# Editing a minibinder for a bacterial GCN5-related N-acetyltransferase

Target, a bacterial GCN5-related N-acetyltransferase: MYIRIAIDDDLNALATLFDEYRMCLGRESNLKDCKAFIQARLFENDSVIFLAFKSDVPVGFIQLFPSYSTILLKPLWYFDDLFVLEDYRGSGIATALVAKAKELADEAQVVAVRRDNIEGEGFLLI

Starting binder: SARNRRYKRAVRKLVPIVYRLGLKDKEPRDFIVDGVPIRVFVDGERIAFIIGLRVYPVRRTPR

Predicted starting complex, target first:
């Protein structure tokens, strides 16, 4: 297993994983719109995506978005999108994806938060 | 956006310099290019150029 930041050459691998992720959440397959969405994110550099591979097969991803917290009065990266293909779950891939995202956030000197952080930072639903 | 176009230009100028320097894995290094502060972080076969909340990843080796 290895994990690396995604680049524009990864468009097709990402689109396939995004389509699977969306279908797991109840959306219809829409590979064309997944490709367009990812291409825009890579072109604008307005998200950070890590890919996980098993035996050179893309098996999961994490996506981080720049955002701001009024409560913290800080810019931050937050992640809401964390996905591992069902057949590859339970082997530490999701944990490794989170660890890679945190490593980059530390190097970038950006606070990284998860949506399920219940200390009131990224979880206040209004 | 105009800001992102400016940042991309600065990164493009810095890429060949970083390639020639041969930076060590996971040792961040700071540069200023055309007034843009850029942190460079090498992670295996990828290099991340970091400007604020934006990240500009490239292959560690030229295409």
């Amino acid at each position: 297993m290895y994990i690396r930041i995604a680049i524009d050459d990864d468009l097709n691998a990402l689109a396939t994983l995004f389509d699977e992720y969306r279908m797991c959440l109840g959306r219809e397959s829409n590979l064309k719109d997944c490709k367009a969405f990812i291409q825009a994110r890579l072109f604008e550099n307005d998200s950070v995506i890590f890919l996980a591979f098993k035996s050179d097969v893309p098996v999961g991803f994490i996506q981080l978005f720049p955002s701001y917290s009024t409560i913290l009065l800080k810019p931050l990266w937050y992640f809401d999108d964390l996905f591992v293909l069902e057949d590859y779950r339970g082997s530490g891939i999701a944990t490794a994806l989170v660890a890679k995202a945190k490593e980059l956030a530390d190097e970038a000197q950006v606070v990284a938060v998860r949506r399920d952080n219940i200390e009131g930072e990224g979880f206040l639903l209004i | 956006s105009a800001r992102n176009r400016r940042y991309k230009r600065a990164v493009r100028k810095l890429v060949p310099i970083v390639y020639r320097l041969g930076l060590k894995d996971k040792e961040p290094r700071d540069f200023i290019v055309d007034g843009v502060p850029i942190r460079v972080f090498v992670d295996g076969e990828r290099i991340a150029f970091i400007i604020g909340l934006r990240v500009y990843p490239v292959r560690r080796t030229p295409r």

All structures and outcomes here are computed predictions, untested by experiment.

## Step 1: lysine 8 to serine, lysine 26 to tyrosine, arginine 59 to tryptophan

Problem. The binder's Lys8 hydrogen-bonds to the target's Phe43 backbone, while Lys26 and Arg59 form salt bridges with target Glu103 and Asp9. Do these edits affect binding?

Solution. They seem to: predicted binding weakens greatly. No reliable pose emerges, perhaps because several polar anchors vanish together.

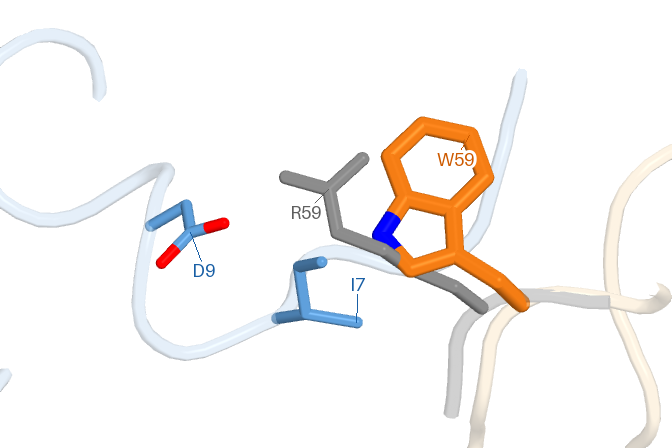
Arginine 59 to tryptophan near target Ile7 and Asp9, with the old side chain gray, the new orange and target residues blue. The close-ups each come from a single predicted structure, whose polar contacts are dashed; the text follows the consensus of the predictions, so the two can differ.

## Step 2: arginine 46 to tryptophan

Problem. Arg46, in the binder's third strand, lies against target Arg4, Ile5 and Ile7. How would binding shift?

Solution. It would likely weaken. Tryptophan keeps those contacts and removes the charge repulsion, but binder Arg59 leaves target Ile7, possibly displaced by the bulky ring.

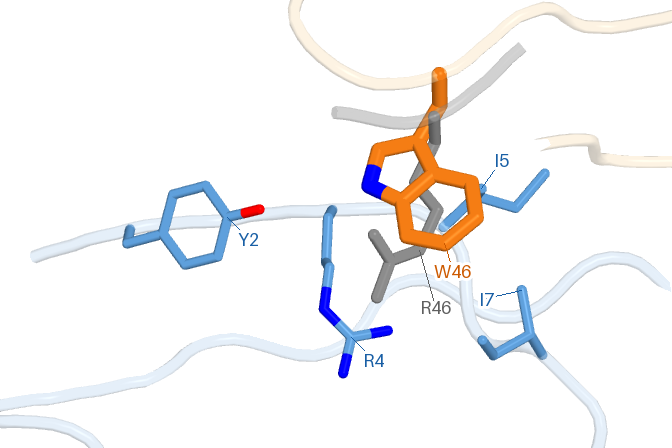
Arginine 46 to tryptophan near target Arg4, Ile5 and Ile7.

## Step 3: asparagine 4 to isoleucine

Problem. The binder's helical Asn4 hydrogen-bonds to the target's Glu44 backbone. What affinity change is expected?

Solution. A predicted decrease. Isoleucine only grazes Glu44, and its side chain cannot hydrogen-bond, which probably explains the loss.

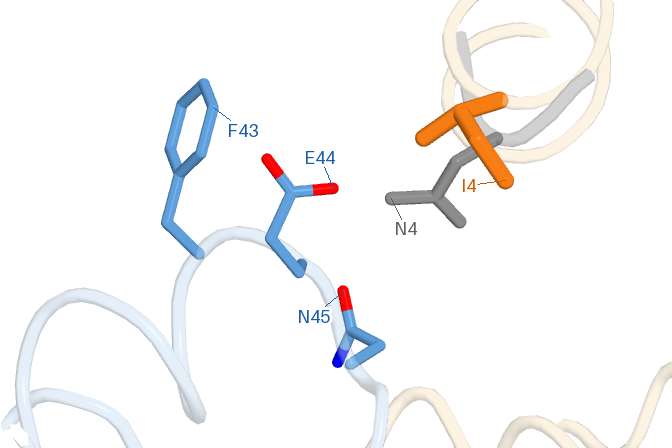
Asparagine 4 to isoleucine near target Phe43, Glu44 and Asn45.

## Step 4: arginine 46 to alanine, isoleucine 50 to alanine

Problem. Binder Arg46 covers target Arg4, Ile5 and Ile7, and its strand neighbor Ile50 meets target Ala108. Does this variant enhance binding?

Solution. No, it reduces predicted binding. Both alanines scarcely reach the target, suggesting lost packing.

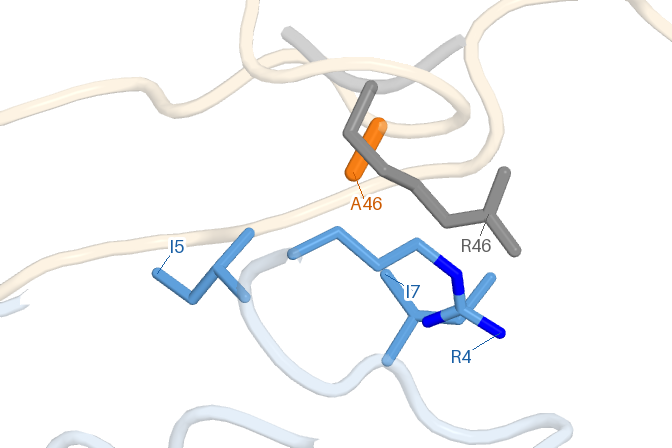
Arginine 46 to alanine near target Arg4, Ile5 and Ile7.

## Step 5: arginine 46 to tyrosine

Problem. Binder Arg46 packs beside the like-charged target Arg4. Is the binder improved by tyrosine?

Solution. It appears so: predicted binding strengthens, and this becomes the parent sequence. Tyrosine packs against target Arg4 and Ile7 and hydrogen-bonds to Arg4, a bond tryptophan lacks and a plausible source of the gain.

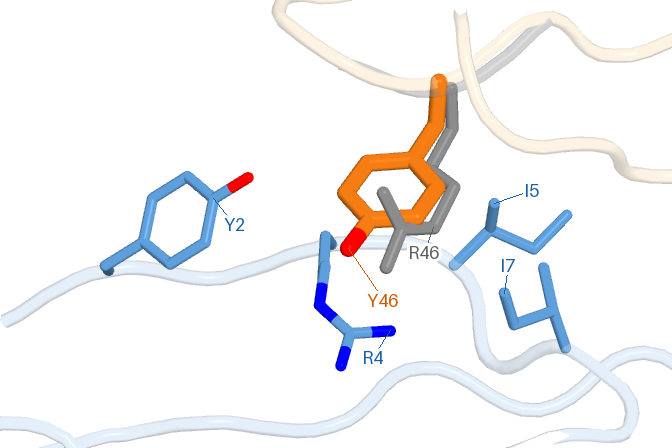
Arginine 46 to tyrosine near target Arg4, Ile5 and Ile7.

## Step 6: serine 1 to histidine, leucine 53 to tyrosine, arginine 59 to leucine

Problem. Binder Ser1 brushes target Glu44, and Arg59 pairs with target Asp9. Leu53, in a loop, contacts target Pro66, Tyr68, Pro75 and Val110. Do these edits affect binding?

Solution. They seem to: predicted binding weakens. The contacts with Pro75, Val110 and Asp9 disappear, as does binder Tyr46's hydrogen bond, so the cause is ambiguous.

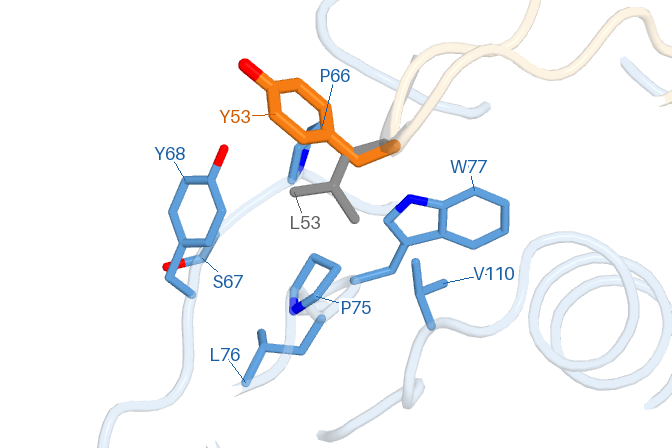
Leucine 53 to tyrosine near target Pro66, Tyr68, Pro75 and Val110.

## Step 7: tyrosine 46 to leucine

Problem. Binder Tyr46 hydrogen-bonds to target Arg4 and touches Ile7. How would binding shift?

Solution. It would likely weaken sharply. No dependable pose is found; this parent sequence may rely on tyrosine's hydrogen bond.

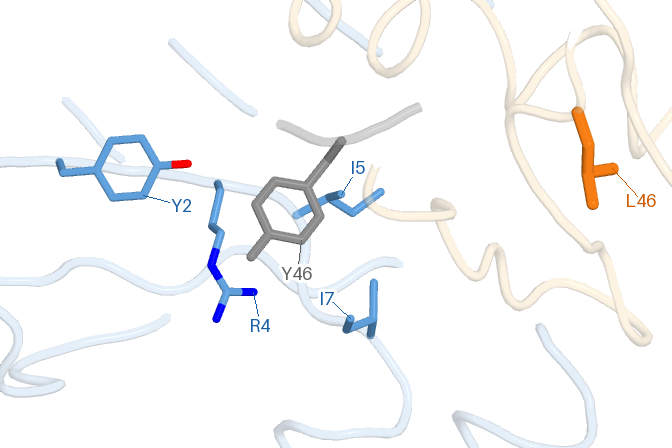
Tyrosine 46 to leucine, overlaid on the earlier pose near target Arg4, Ile5 and Ile7.

## Step 8: tyrosine 46 to leucine, leucine 53 to glutamine

Problem. Binder Tyr46 bonds to target Arg4, while Leu53 packs around target Pro66 and makes a backbone hydrogen bond to Trp77. What affinity change is expected?

Solution. A predicted increase, giving a new parent sequence. Leu46 covers target Arg4, Ile5 and Ile7. Gln53 keeps the Trp77 bond and adds hydrogen bonds to target Tyr68 and the Ser67 and Leu76 backbones. Only Gln53 distinguishes this variant from step 7, so its bonds probably make Leu46 workable.

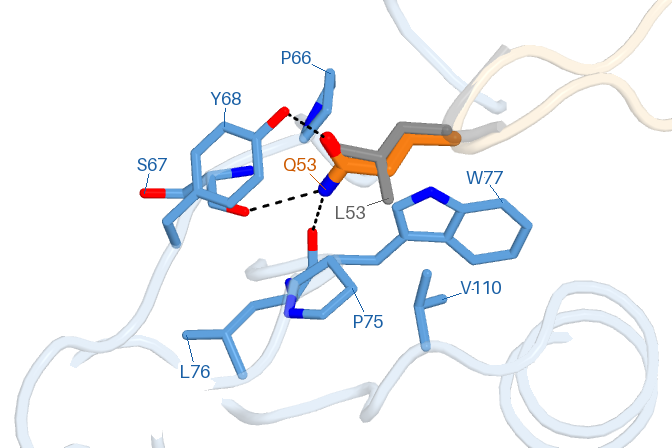
Leucine 53 to glutamine near target Ser67, Tyr68, Leu76 and Trp77.

## Step 9: aspartate 43 to tyrosine, alanine 48 to glutamate

Problem. Asp43, in the binder's second strand, forms a salt bridge with target Lys100; Ala48, in the third, grazes target Leu104. Does this variant enhance binding?

Solution. No, predicted binding falls steeply. Tyr43 offers Lys100 a hydrogen bond without a countercharge, and Glu48 puts a charge against hydrophobic target Ile5. Either could be costly.

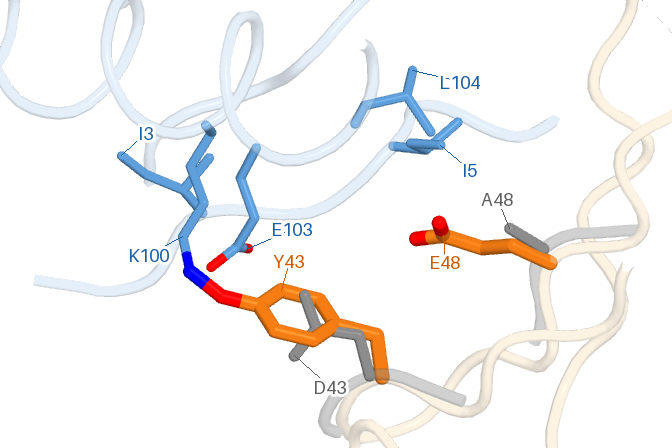
Aspartate 43 to tyrosine and alanine 48 to glutamate near target Ile5, Lys100 and Leu104.

## Step 10: proline 28 to arginine, alanine 48 to leucine, tyrosine 56 to isoleucine

Problem. Across the binder's sheet, Pro28 touches target Glu107, Ala48 hardly reaches target Leu104, and Tyr56 rests on target Asn45. Is the binder improved?

Solution. It appears so: predicted binding rises, and all three edits enter the parent sequence. Arg28 forms a salt bridge with Glu107, Leu48 spans target Ile5 and Leu104, and Ile56 stays against Asn45. Charge pairing and fuller packing may both contribute.

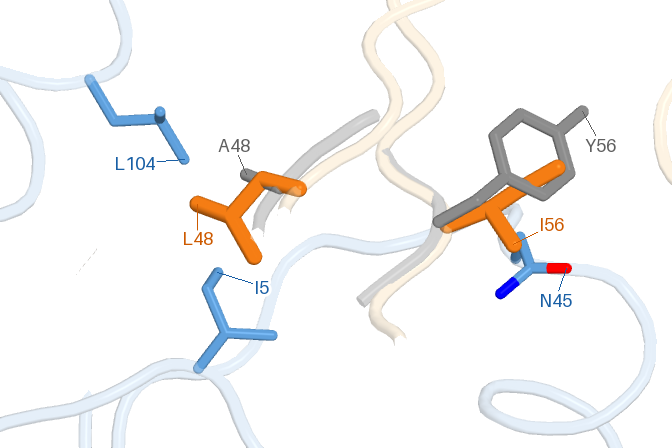
Alanine 48 to leucine and tyrosine 56 to isoleucine near target Ile5, Asn45 and Leu104.

## Step 11: arginine 28 to threonine, arginine 39 to glutamate, phenylalanine 41 to aspartate

Problem. These binder residues meet target Glu107 through a salt bridge, a hydrogen bond to its backbone and packing, respectively. Do the edits affect binding?

Solution. They seem to: predicted binding weakens. The salt bridge is gone, and two new acids probably repel Glu107.

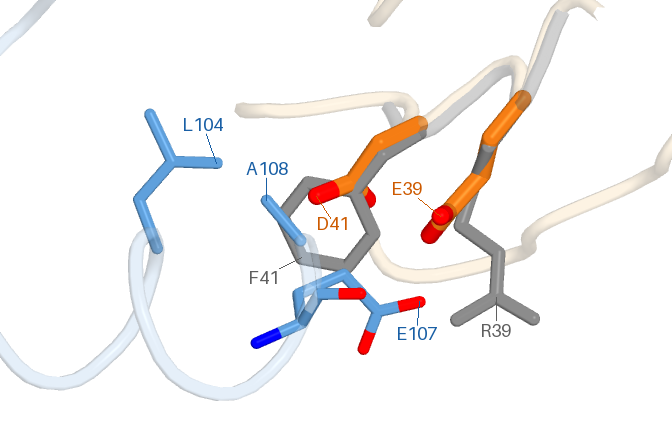
Phenylalanine 41 to aspartate and arginine 39 to glutamate near target Leu104, Glu107 and Ala108.

## Step 12: proline 57 to serine

Problem. Pro57, in the binder's fourth strand, nestles against target Ile5 and Ile7. How would binding shift?

Solution. It would likely weaken greatly. Serine makes no lasting contact, and binder Ser1 and Asn4 lose bonds to target Glu44. Proline's rigid, nonpolar ring may help seat the whole binder.

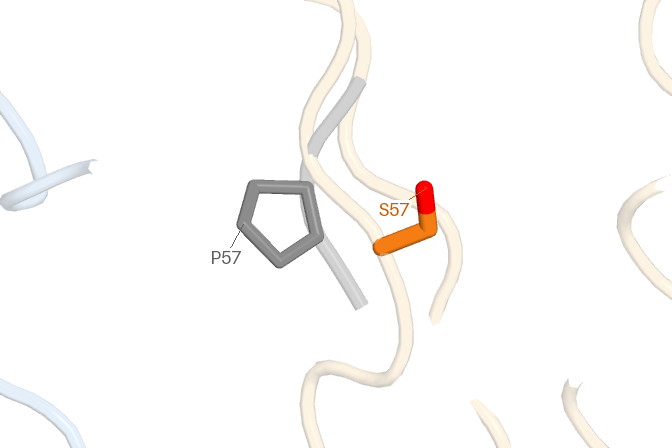
Proline 57 to serine, with the old binder overlaid on the new pose.

## Step 13: leucine 46 to tyrosine, leucine 48 to glutamate, glutamine 53 to tyrosine

Problem. Binder Leu46 and Leu48 flank target Ile5, and Gln53 bonds to target Ser67, Tyr68 and Leu76. What affinity change is expected?

Solution. A large predicted decrease. Tyr53 loses those bonds, Glu48 lets go of target Leu104, and Tyr46 packs without bonding to target Arg4. The two losses are plausible causes, though neither is isolated.

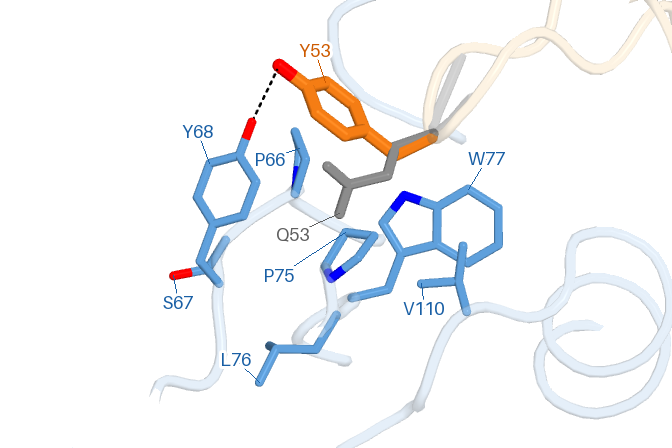
Glutamine 53 to tyrosine near target Ser67, Tyr68 and Leu76.

## Step 14: asparagine 4 to glutamate, glutamate 45 to methionine, leucine 46 to proline

Problem. Binder Asn4 now bonds to target Asn45 and the Phe43 and Glu44 backbones. Binder Glu45 skims target Tyr2, and Leu46 covers target Arg4, Ile5 and Ile7. Does this variant enhance binding?

Solution. No, predicted binding drops sharply. Glu4 loses both bonds to the backbone, likely because it cannot donate them. Pro46 leaves Arg4 and may distort its strand, while Met45 makes little contact.

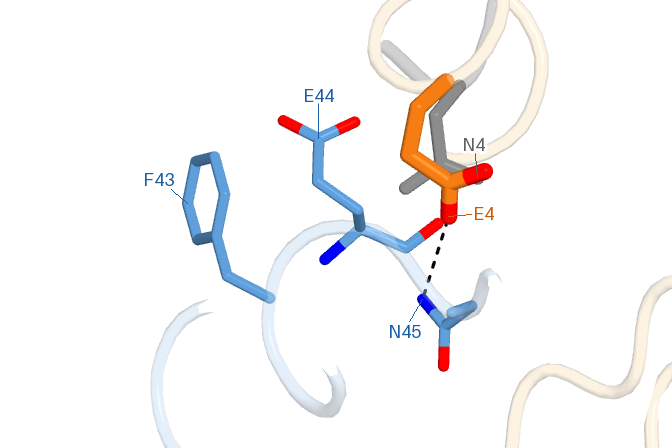
Asparagine 4 to glutamate near target Phe43, Glu44 and Asn45.

## Step 15: aspartate 43 to glycine, glutamate 45 to asparagine

Problem. Binder Asp43 pairs with target Lys100, and Glu45, in the adjoining loop, skims target Tyr2. Is the binder improved?

Solution. It appears not; predicted binding worsens greatly. Asn45 of the binder remains peripheral, and Gly43 has no stable contact. The missing salt bridge or a looser turn could be responsible.

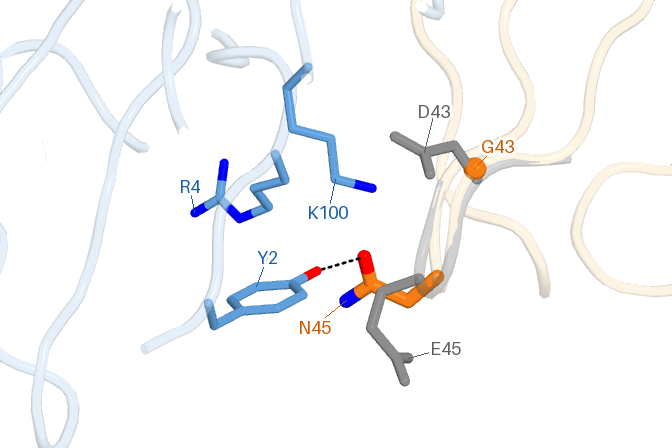
Glutamate 45 to asparagine and aspartate 43 to glycine near target Tyr2, Arg4 and Lys100.

## Step 16: arginine 59 to leucine

Problem. Arg59, in the binder's last strand, touches target Ile7 and pairs with Asp9. Does this edit affect binding?

Solution. It doesn't appear to: predicted binding is similar, and the parent sequence stays. Leucine merely brushes Ile7, suggesting the salt bridge contributes little here.

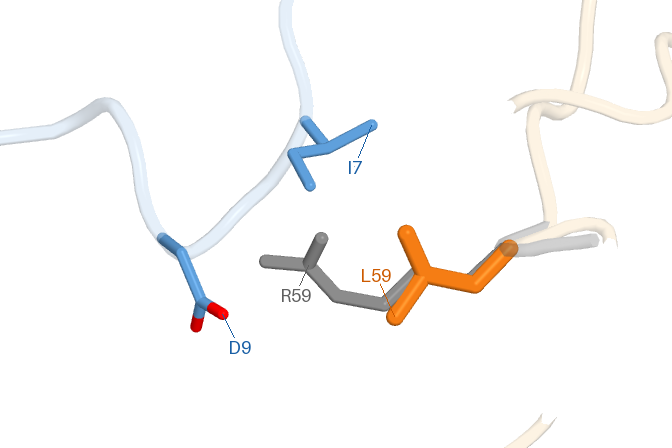
Arginine 59 to leucine near target Ile7 and Asp9.

## Step 17: isoleucine 56 to asparagine

Problem. Binder Ile56 leans on target Asn45. How would binding shift?

Solution. It would likely weaken. Asparagine hydrogen-bonds to Asn45, but binder Ser1 and Asn4 lose contacts with target Glu44. Isoleucine's packing and preference for strands may matter more than that bond.

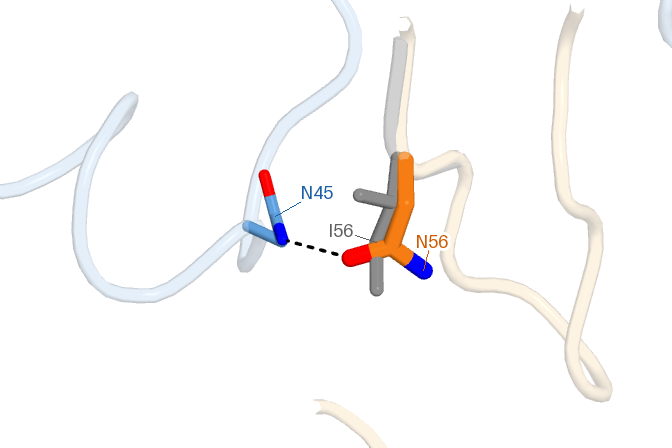
Isoleucine 56 to asparagine beside target Asn45.

## Step 18: lysine 8 to alanine, leucine 48 to histidine, valine 55 to leucine

Problem. Binder Lys8 bonds to the target's Phe43 backbone, Leu48 contacts target Ile5 and Leu104, and Val55 contacts target Trp77 and Leu104. What affinity change is expected?

Solution. A large predicted decrease. Leu55 gains contacts, but Ala8 loses its hold and His48 brings polarity to a hydrophobic patch, two possible causes.

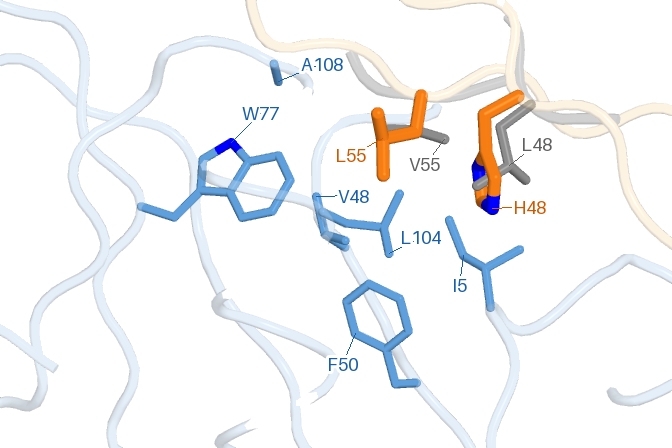
Valine 55 to leucine and leucine 48 to histidine near target Ile5, Trp77 and Leu104.

## Step 19: valine 55 to leucine

Problem. Val55, in the binder's fourth strand, sits against target Trp77 and Leu104. Does leucine alone enhance binding?

Solution. No, predicted binding is essentially unaltered, and valine stays. Leucine trades target Leu104 for Ile5, apparently an even exchange. The previous step's loss therefore probably involves its other edits.

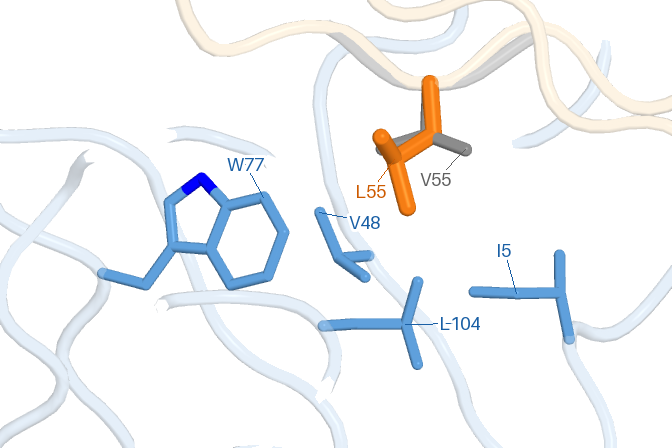
Valine 55 to leucine near target Ile5, Trp77 and Leu104.

## The resulting design and what the target favors

The best design, from step 10, carries Arg28, Leu46, Leu48, Gln53 and Ile56 and is predicted to bind far better than the starting binder.

Final binder: SARNRRYKRAVRKLVPIVYRLGLKDKERRDFIVDGVPIRVFVDGELILFIIGQRVIPVRRTPR

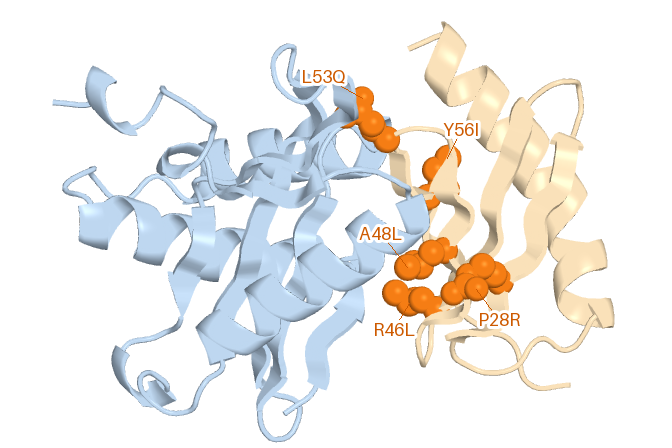
The final complex, target pale blue and binder pale orange, with changed side chains as orange spheres.

The predictions favor nonpolar packing over the target's Ile5, Ile7, Trp77 and Leu104, supplied by binder Leu46, Leu48, Pro57 and valine or leucine at 55. Leu46 depends on context, succeeding only alongside Gln53, whose amide suits the polar groups of target Ser67, Tyr68 and Leu76. Binder position 56 prefers isoleucine to asparagine.

They also favor hydrogen-bond donors at binder positions 4 and 8, facing the target's Phe43 and Glu44 backbones, and complementary charges: binder Asp43 for target Lys100, and binder Arg28 for target Glu107. Binder Arg59 appears replaceable.

The clearest things to avoid in the binder are isoleucine at 4, tryptophan at 46 and serine at 57. Evidence from combined edits also argues against polar residues at 48, tyrosine at 53, removing Asp43 and placing acids beside target Glu107.